User: What surface of ketopantoate reductase PanE/ApbA, from Lactobacillales, does this antibody Fv cover?

Target: MRTLSYTVLGSGAMGLRFGLLLKEHLKAQVDFIDTWQEQVDTIQKQGDVYQSRDGKNRHLVPIDIYLPENYSGKPDVLIIFDK

Starting Fv: VH: QVQLQQSGPELVRPGASVKISCKASGYTFADYPMNWVKQRPGQGLEWIGWIRASTDLIKYNEKFKGKATLTVDKSSSTAFMQLSSLTSEDSAVYFCATLLPDFTMYWGQGTTVTVSS VL: DIVMTQAAFSNPVTLGTSASISCRSSKSILNPQGESELYWYLQRPGQSPQLLIYRASYRASGVPDRFSGSGSGTDFALRISRVEAEDVGVYYCGQDKGQFTTFGTGTKLELK

In silico complex, binder last:
Amino acid sequence: MRTLSYTVLGSGAMGLRFGLLLKEHLKAQVDFIDTWQEQVDTIQKQGDVYQSRDGKNRHLVPIDIYLPENYSGKPDVLIIFDK
Amino acid sequence: QVQLQQSGPELVRPGASVKISCKASGYTFADYPMNWVKQRPGQGLEWIGWIRASTDLIKYNEKFKGKATLTVDKSSSTAFMQLSSLTSEDSAVYFCATLLPDFTMYWGQGTTVTVSS
Amino acid sequence: DIVMTQAAFSNPVTLGTSASISCRSSKSILNPQGESELYWYLQRPGQSPQLLIYRASYRASGVPDRFSGSGSGTDFALRISRVEAEDVGVYYCGQDKGQFTTFGTGTKLELK
């Protein structure tokens, strides 16, 4: 069974959390799209820092994120987080 | 287990080009930016740029645009930096480096480039 | 460009005492999540640099707890308690806000 590819619109807390669950638990290929330039720039270089609720697990999570005009992917699934 | 292995020292003439490599092992190469850093003898660190294979993104320090060209080969987990139109100002040690999930930063051993007239 | 300013030398220190190294950025280096993108590196003689502190105050993996970072926005400090001989070298601060990195010029830590 091949791994599905996902594209998530939105890099707020909910979008990032959902995409990270797909990536970590389903081992899915996940791309993110957001119009928020500074957030896109930060995540493109740094990724996101995961921290468990108990504070004992902290690690860097790589995130593939793009501005809409720079995205050319063709995902299996498109997920939209509305404000 | 994580290792960044750089190519050996280079002695080159002014005006020539050189391409140095950084072979990564022990992690998912494409997921993390590979940075390149210059250090002239007795001098501090200068950031050149980074490249991230998963997104095909490349960013350069403006000072190095036209001087440095960053590329990757995903199949061999190897990053490359080409330096063009070499002058004595380009004589330095060049490092590759990446920050990984455990917040350990791995650095290559450095590649010495010497531009001799 | 964001300029990172460090003094070239710390005061020489006696083994087992504390040292403090300052770093100042020309602009705020806070990211959208409210974290300062300030990193501390140590380069020991003849070696590649080593990351000590990420995002101003977090120790990198394997770094002893005698290293601590503080500050936010533009003014930062690295404190080394109980200085050991292996701590000798040049300390760089660096900023990673957005897409670019700039380093300070380095502060050399010397023993008396």
């Amino acid at each position: 069974m091949r791994t599905l590819s996902y594209t998530v619109l939105g890099s707020g807390a909910m979008g990032l959390r959902f995409g990270l669950l797909l990536k970590e638990h389903l081992k899915a290929q996940v791309d993110f799209i957001d119009t928020w330039q500074e957030q896109v720039d930060t995540i493109q270089k740094q990724g996101d820092v995961y921290q468990s609720r108990d504070g004992k697990n902290r690690h860097l999570v790589p995130i593939d994120i793009y501005l809409p005009e720079n995205y050319s992917g063709k995902p299996d699934v498109l997920i939209i987080f509305d404000k | 287990q994580v290792q960044l292995q750089q190519s050996g020292p280079e002695l080159v003439r002014p005006g020539a080009s050189v391409k140095i490599s950084c072979k990564a092992s022990g992690y998912t190469f494409a997921d993390y930016p590979m940075n390149w850093v210059k250090q002239r003898p007795g001098q501090g660190l200068e950031w050149i740029g980074w490249i991230r294979a998963s997104t095909d993104l490349i960013k350069y320090n403006e000072k190095f645009k036209g001087k440095a060209t960053l590329t990757v080969d995903k199949s061999s987990s190897t990053a490359f930096m080409q330096l063009s139109s070499l002058t004595s100002e380009d004589s330095a040690v060049y490092f590759c480096a990446t920050l990984l999930p455990d917040f350990t930063m791995y650095w290559g051993q450095g590649t010495t480039v010497t531009v001799s007239s | 460009d964001i300029v990172m300013t460090q003094a070239a030398f710390s005061n020489p220190v006696t083994l087992g005492t504390s040292a403090s190294i300052s770093c100042r950025s020309s602009k705020s280096i806070l990211n959208p999540q409210g974290e300062s993108e300030l990193y501390w590196y140590l380069q020991r003689p003849g070696q590649s640099p080593q990351l000590l502190i990420y995002r101003a105050s977090y120790r990198a993996s394997g770094v002893p707890d005698r290293f601590s970072g503080s500050g936010s926005g533009t003014d930062f400090a690295l404190r080394i308690s109980r200085v050991e001989a292996e701590d000798v070298g040049v300390y760089y601060c660096g900023q990673d806000k957005g897409q670019f990195t700039t380093f300070g010029t380095g502060t050399k830590l010397e023993l008396k």

Model: The light chain lies mainly along the helix from E38 to Q46. The heavy chain reaches that helix too, and covers the strand from R58 to L60, the loop at P62 and the strand from D64 to Y66. Binder residues carry H: or L:, target residues have no prefix, and numbering runs sequentially along each chain. None of these binders has been made or assayed, so every structure and outcome is a prediction. Each mutant is compared with the working design, the best so far.

User: Which way does H:P33->L/H:F103->Y shift affinity?

Model: Downward, by prediction. Leucine rests against K45 as proline does. H:F103 nestles among V49, R58, H59 and L60, whereas tyrosine loses V49. Its hydroxyl may suit that partly nonpolar patch poorly, though either replacement could be responsible.

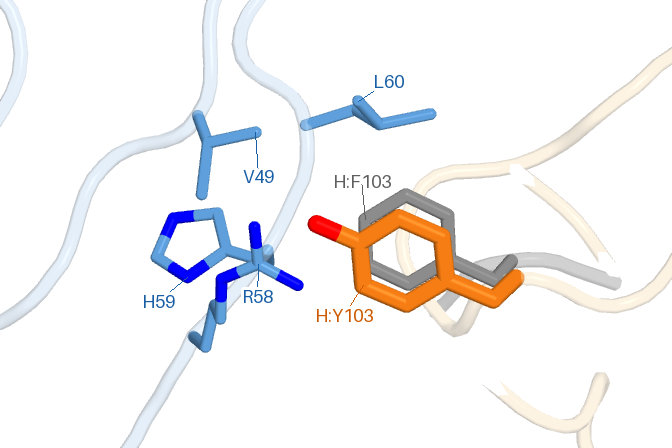
H:F103->Y beside V49, R58, H59 and L60, with the old side chain gray, the new one orange and the target blue. In every panel, a dashed line is a polar contact in that particular model; some don't hold up in repeat predictions, and the text doesn't count them.

User: Does L:Y39->V/L:Y58->F bring stronger binding?

Model: No, predicted binding roughly matches the working design. Valine gives up a hydrogen bond to Q46, while phenylalanine still lies against R58. New bonds to R58 from L:E35 and L:Y54 may offset the loss.

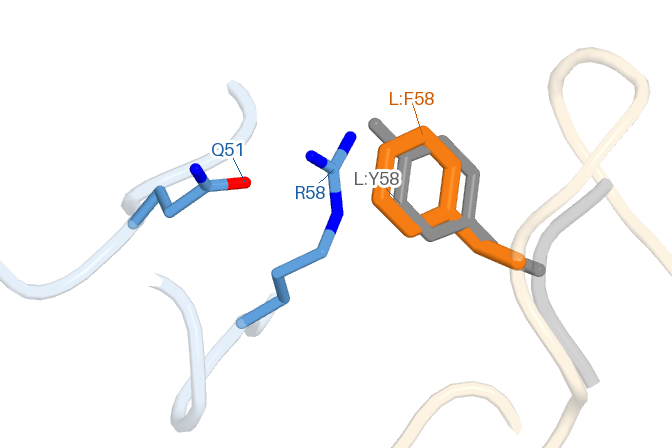
L:Y58->F with target residues Q51 and R58.

User: With H:T55->S/L:P32->I as the only difference, would binding remain the same?

Model: Yes, it is expected to stay about level. Serine keeps Y66 but loses D64. Isoleucine keeps proline's contacts with W36 and E38 and trades T42 for Q39, so another nonpolar residue seems acceptable there.

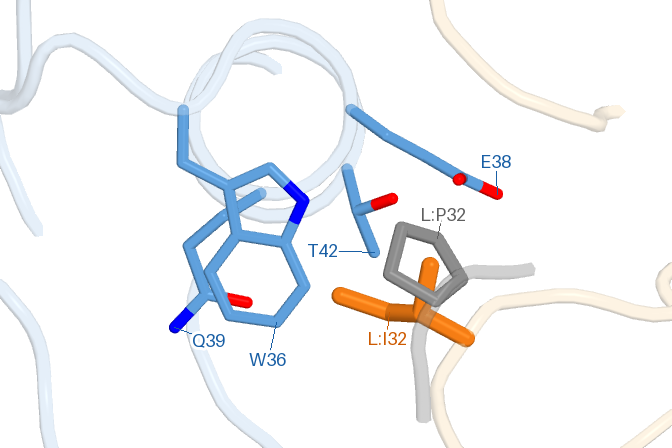
L:P32->I with W36, E38, Q39 and T42.

User: What's H:T55->I/L:G98->T likely to do to binding?

Model: Likely enhance it, and this mutant becomes the working design. H:I55 retains D64 and Y66 and also reaches Q44, plausibly because its larger nonpolar side chain fills the space between them. L:G98 only grazes D41 and K45, and threonine has no lasting contact. L:Y54 also gains a hydrogen bond to R58. The contacts point toward isoleucine, but neither replacement is tried alone.

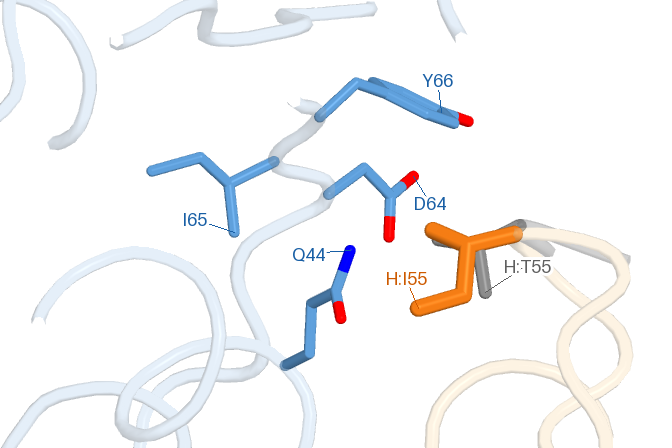
H:T55->I with Q44, D64, I65 and Y66.

User: Does H:P33->R/L:E37->Q help or hurt?

Model: It is predicted to hurt badly. H:P33 normally sits against K45 and L:E37 against Q46, but this mutant has no reliable placement on the target. Repulsion between arginine and K45 is one possibility, with no new contacts to confirm it.

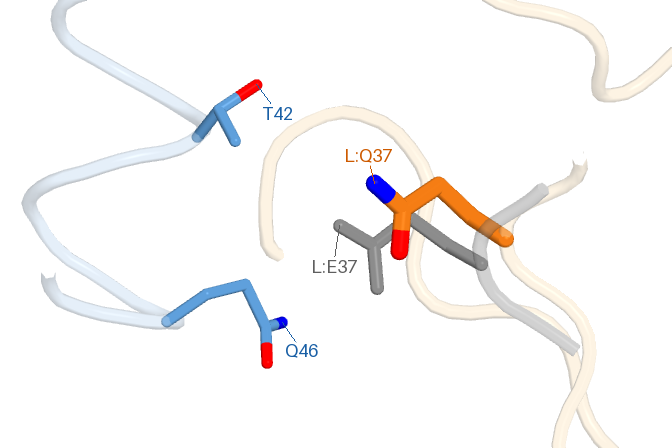
L:E37->Q near T42 and Q46, with the mutant overlaid on the working design's pose.

User: How does H:I55->V/H:L99->I alter the interaction?

Model: The modelled interaction is greatly diminished. The shorter valine no longer reaches Q44, and L:E37 loses Q46. H:I99 still touches L60, though branching nearer the backbone might disturb its loop. These modest changes do not fully explain so large a drop.

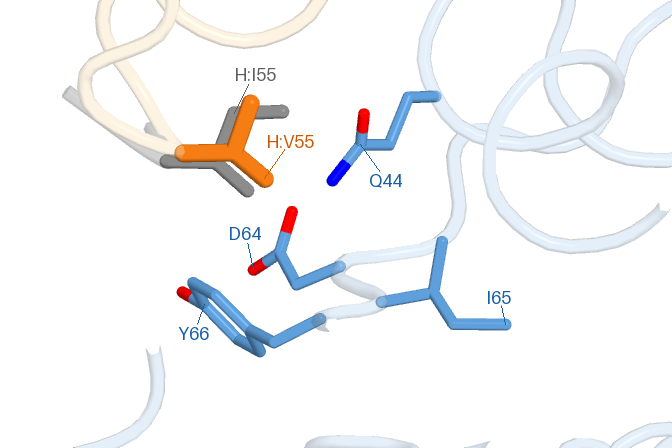
H:I55->V with Q44, D64, I65 and Y66.

User: In which direction does H:S54->K/L:D96->S move affinity?

Model: Affinity likely drops. Lysine swaps serine's hydrogen bond to D64 for a salt bridge. Meanwhile L:D96 loses its salt bridge to K45 and its hydrogen bond to Q46, leaving serine just hydrogen-bonded to K45. Removing the acid opposite that lysine may cost more than the new pair returns.

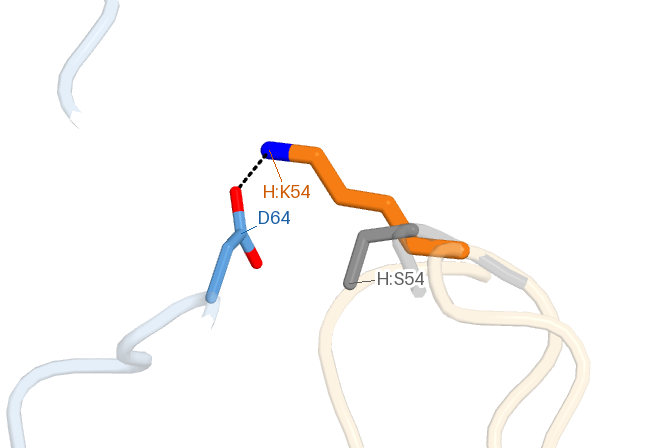
H:S54->K beside D64.

User: Does L:Y54->N/L:Y58->W give stronger binding than the working design?

Model: No, computed binding is about equal. Asparagine drops the framework tyrosine's hydrogen bond to R58, but tryptophan stays against that arginine and L:E35 forms a salt bridge with it. R58 seems to accept various aromatic neighbors.

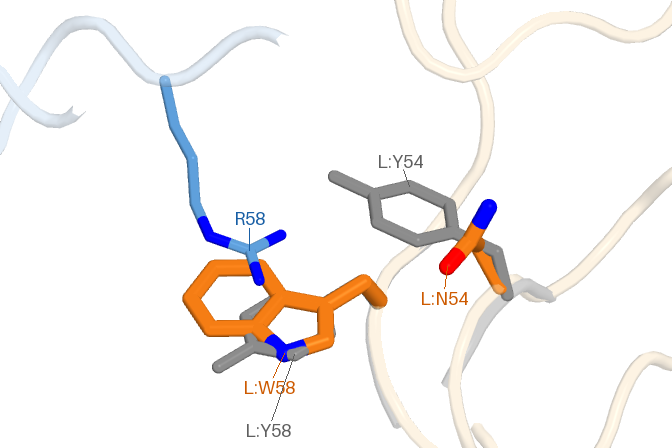
L:Y58->W and L:Y54->N around R58.

User: Would binding stay the same with H:I55->N/L:S36->Y?

Model: No, it is predicted to fall steeply. Asparagine loses Q44 and only brushes D64 and Y66, and the light chain loses contacts at T42 and Q46. Neither residue at L:36 steadily touches the target, so the lost packing at H:55 is the likelier cause.

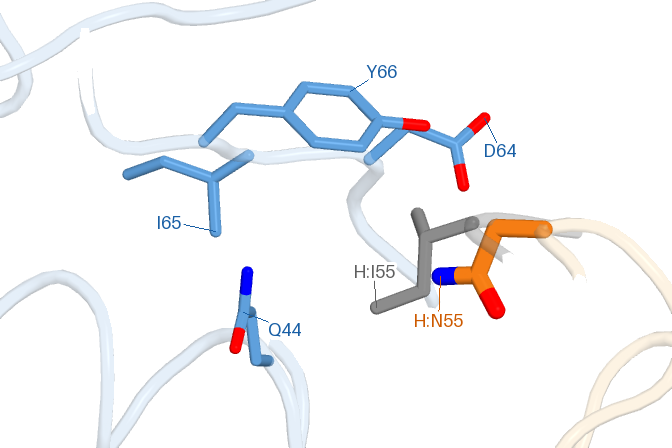
H:I55->N with Q44, D64, I65 and Y66.

User: What is H:S54->G/H:I55->L likely to do?

Model: Likely diminish binding. Glycine removes the hydrogen bond to D64, and leucine keeps D64 and Y66 but misses Q44. Leucine is as large and nonpolar as isoleucine, so shape may matter, although glycine could account for the loss.

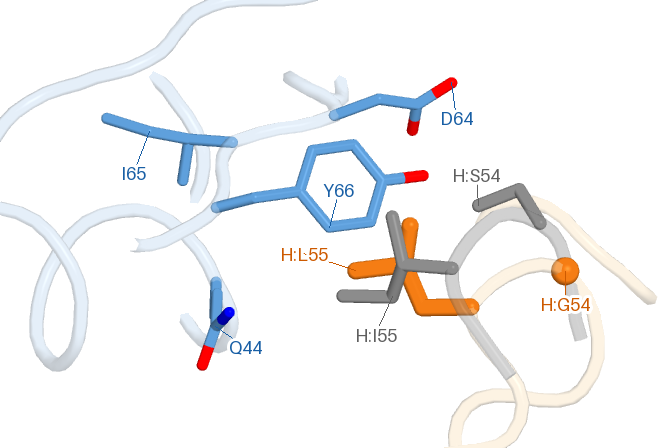
H:I55->L and H:S54->G with Q44, D64, I65 and Y66.

User: Does L:P32->K/L:Q99->N help or hurt?

Model: It hurts a great deal in the prediction. Lysine forms a salt bridge with E38, while L:K97 loses its own, and proline's contacts with W36, Q39 and T42 vanish. Asparagine, one carbon shorter than glutamine, loses hydrogen bonds to the D41 backbone and Q44. Both replacements plausibly loosen the hold on the helix.

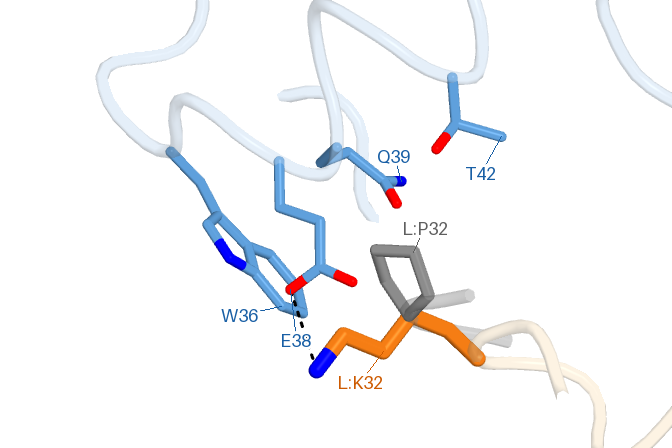
L:P32->K with W36, E38, Q39 and T42.

User: How does L:P32->E/L:E37->L change the interaction?

Model: It is expected to weaken. Of proline's partners, glutamate keeps only W36, perhaps repelled by E38. Leucine scarcely reaches Q46, where L:E37 rests. The heavy chain also loses contacts with K45, P62 and D64, suggesting that the whole Fv shifts.

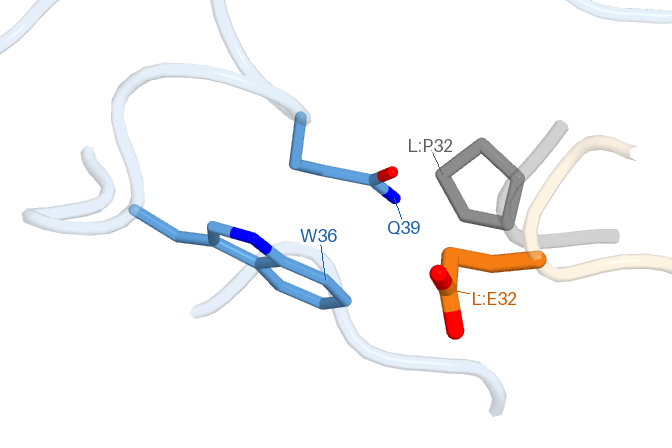
L:P32->E near W36 and Q39, with the old binder overlaid on the new pose.

User: Which way does H:L100->Y/L:Y58->F shift affinity?

Model: Neither way; affinity is likely about unchanged. Leucine and tyrosine both merely skim L60, so the added bulk finds little to hold. Phenylalanine again lies against R58, suggesting that the hydroxyl at L:58 is dispensable.

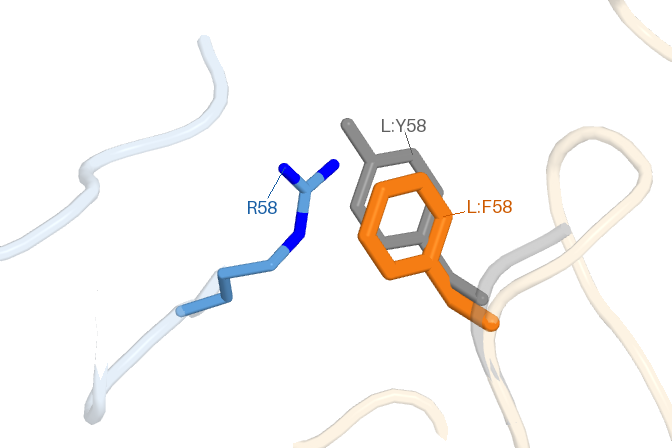
L:Y58->F beside R58.

User: Does H:P101->Y/L:K97->N bring stronger binding?

Model: Yes, stronger binding is predicted, and both replacements enter the working design. Tyrosine preserves proline's backbone hydrogen bond with L60 and adds contact with H59. Asparagine gives up the salt bridge from L:K97 to E38, and L:P32 loses T42. The new ring against histidine is the most visible gain, but the two effects are not separated.

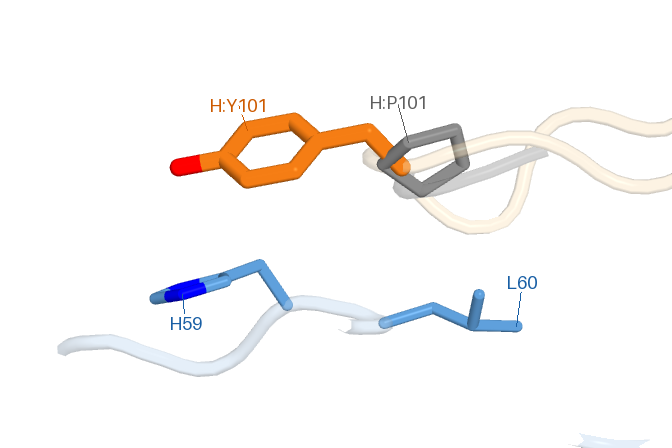
H:P101->Y with H59 and L60.

User: With only H:Y101->P/L:Q99->Y changed, would binding remain the same?

Model: No, it is predicted to decrease sharply, and no dependable pose emerges. The replacements remove the ring that meets H59 and the glutamine that bonds to D41 and Q44. Earlier designs dock with proline at H:101, so bulky tyrosine at L:99 is the stronger suspect.

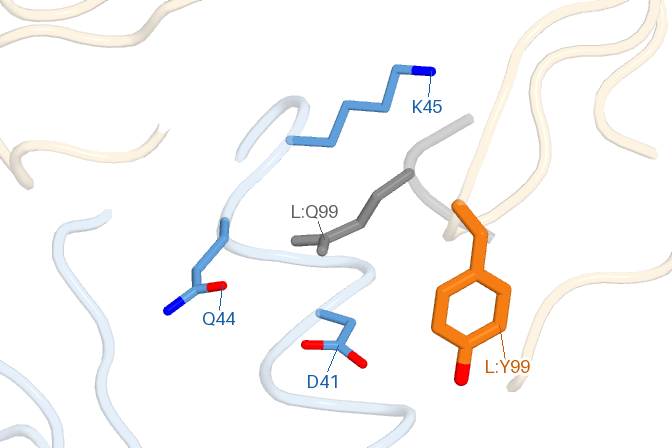
L:Q99->Y with D41, Q44 and K45.

User: What's H:I55->N/H:Y101->P likely to do to binding?

Model: Likely diminish it greatly. Proline keeps the backbone bond with L60 but loses H59. Asparagine makes only glancing contact with Q44 and D64, and neighboring H:S54 loses its hydrogen bond to D64. Both mutants with H:N55 fare very poorly, which fits a need for close packing there.

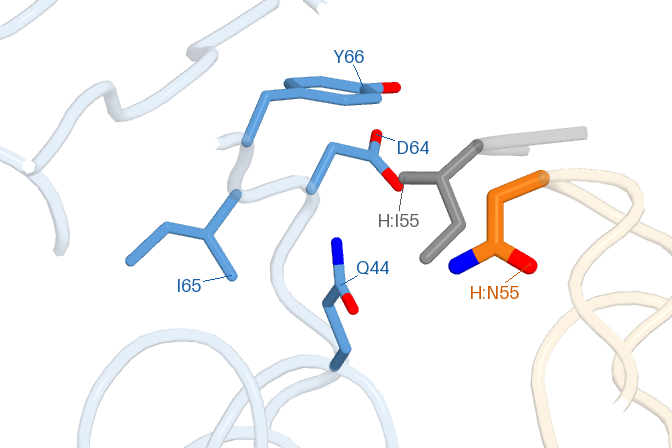
H:I55->N with Q44, D64, I65 and Y66.

User: Which design is best overall?

Model: The one carrying H:T55->I/H:P101->Y/L:K97->N/L:G98->T. It is predicted to bind far better than the starting Fv, with moderate confidence in the modelled interface.

Final Fv: VH: QVQLQQSGPELVRPGASVKISCKASGYTFADYPMNWVKQRPGQGLEWIGWIRASIDLIKYNEKFKGKATLTVDKSSSTAFMQLSSLTSEDSAVYFCATLLYDFTMYWGQGTTVTVSS VL: DIVMTQAAFSNPVTLGTSASISCRSSKSILNPQGESELYWYLQRPGQSPQLLIYRASYRASGVPDRFSGSGSGTDFALRISRVEAEDVGVYYCGQDNTQFTTFGTGTKLELK

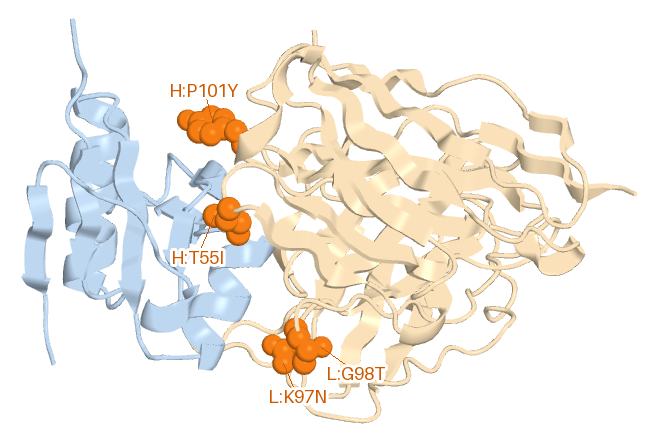
The final complex, with the target pale blue, the binder pale orange and side chains that differ from the start as orange spheres.

User: What does this target want from a binder?

Model: Along the strands, the predictions favor isoleucine at H:55 spanning Q44, D64 and Y66, with H:R52 and H:S54 bonding to D64. They also favor tyrosine at H:101 against H59, its backbone paired with L60, and keeping H:L99 and H:F103 around L60. Along the helix, they favor a nonpolar residue at L:32 near W36, proline at H:33 and an acid at L:96 facing K45, and glutamine at L:99 reaching D41 and Q44. Phenylalanine, tyrosine and tryptophan all appear to serve at L:58.

They disfavor charge at L:32, arginine at H:33, asparagine at H:55, and a shorter or bulkier residue at L:99. Because replacements come in pairs, each preference is an inference. Overall, the predictions favor extending close packing while preserving the polar anchors, and an added salt bridge is no guarantee of improvement.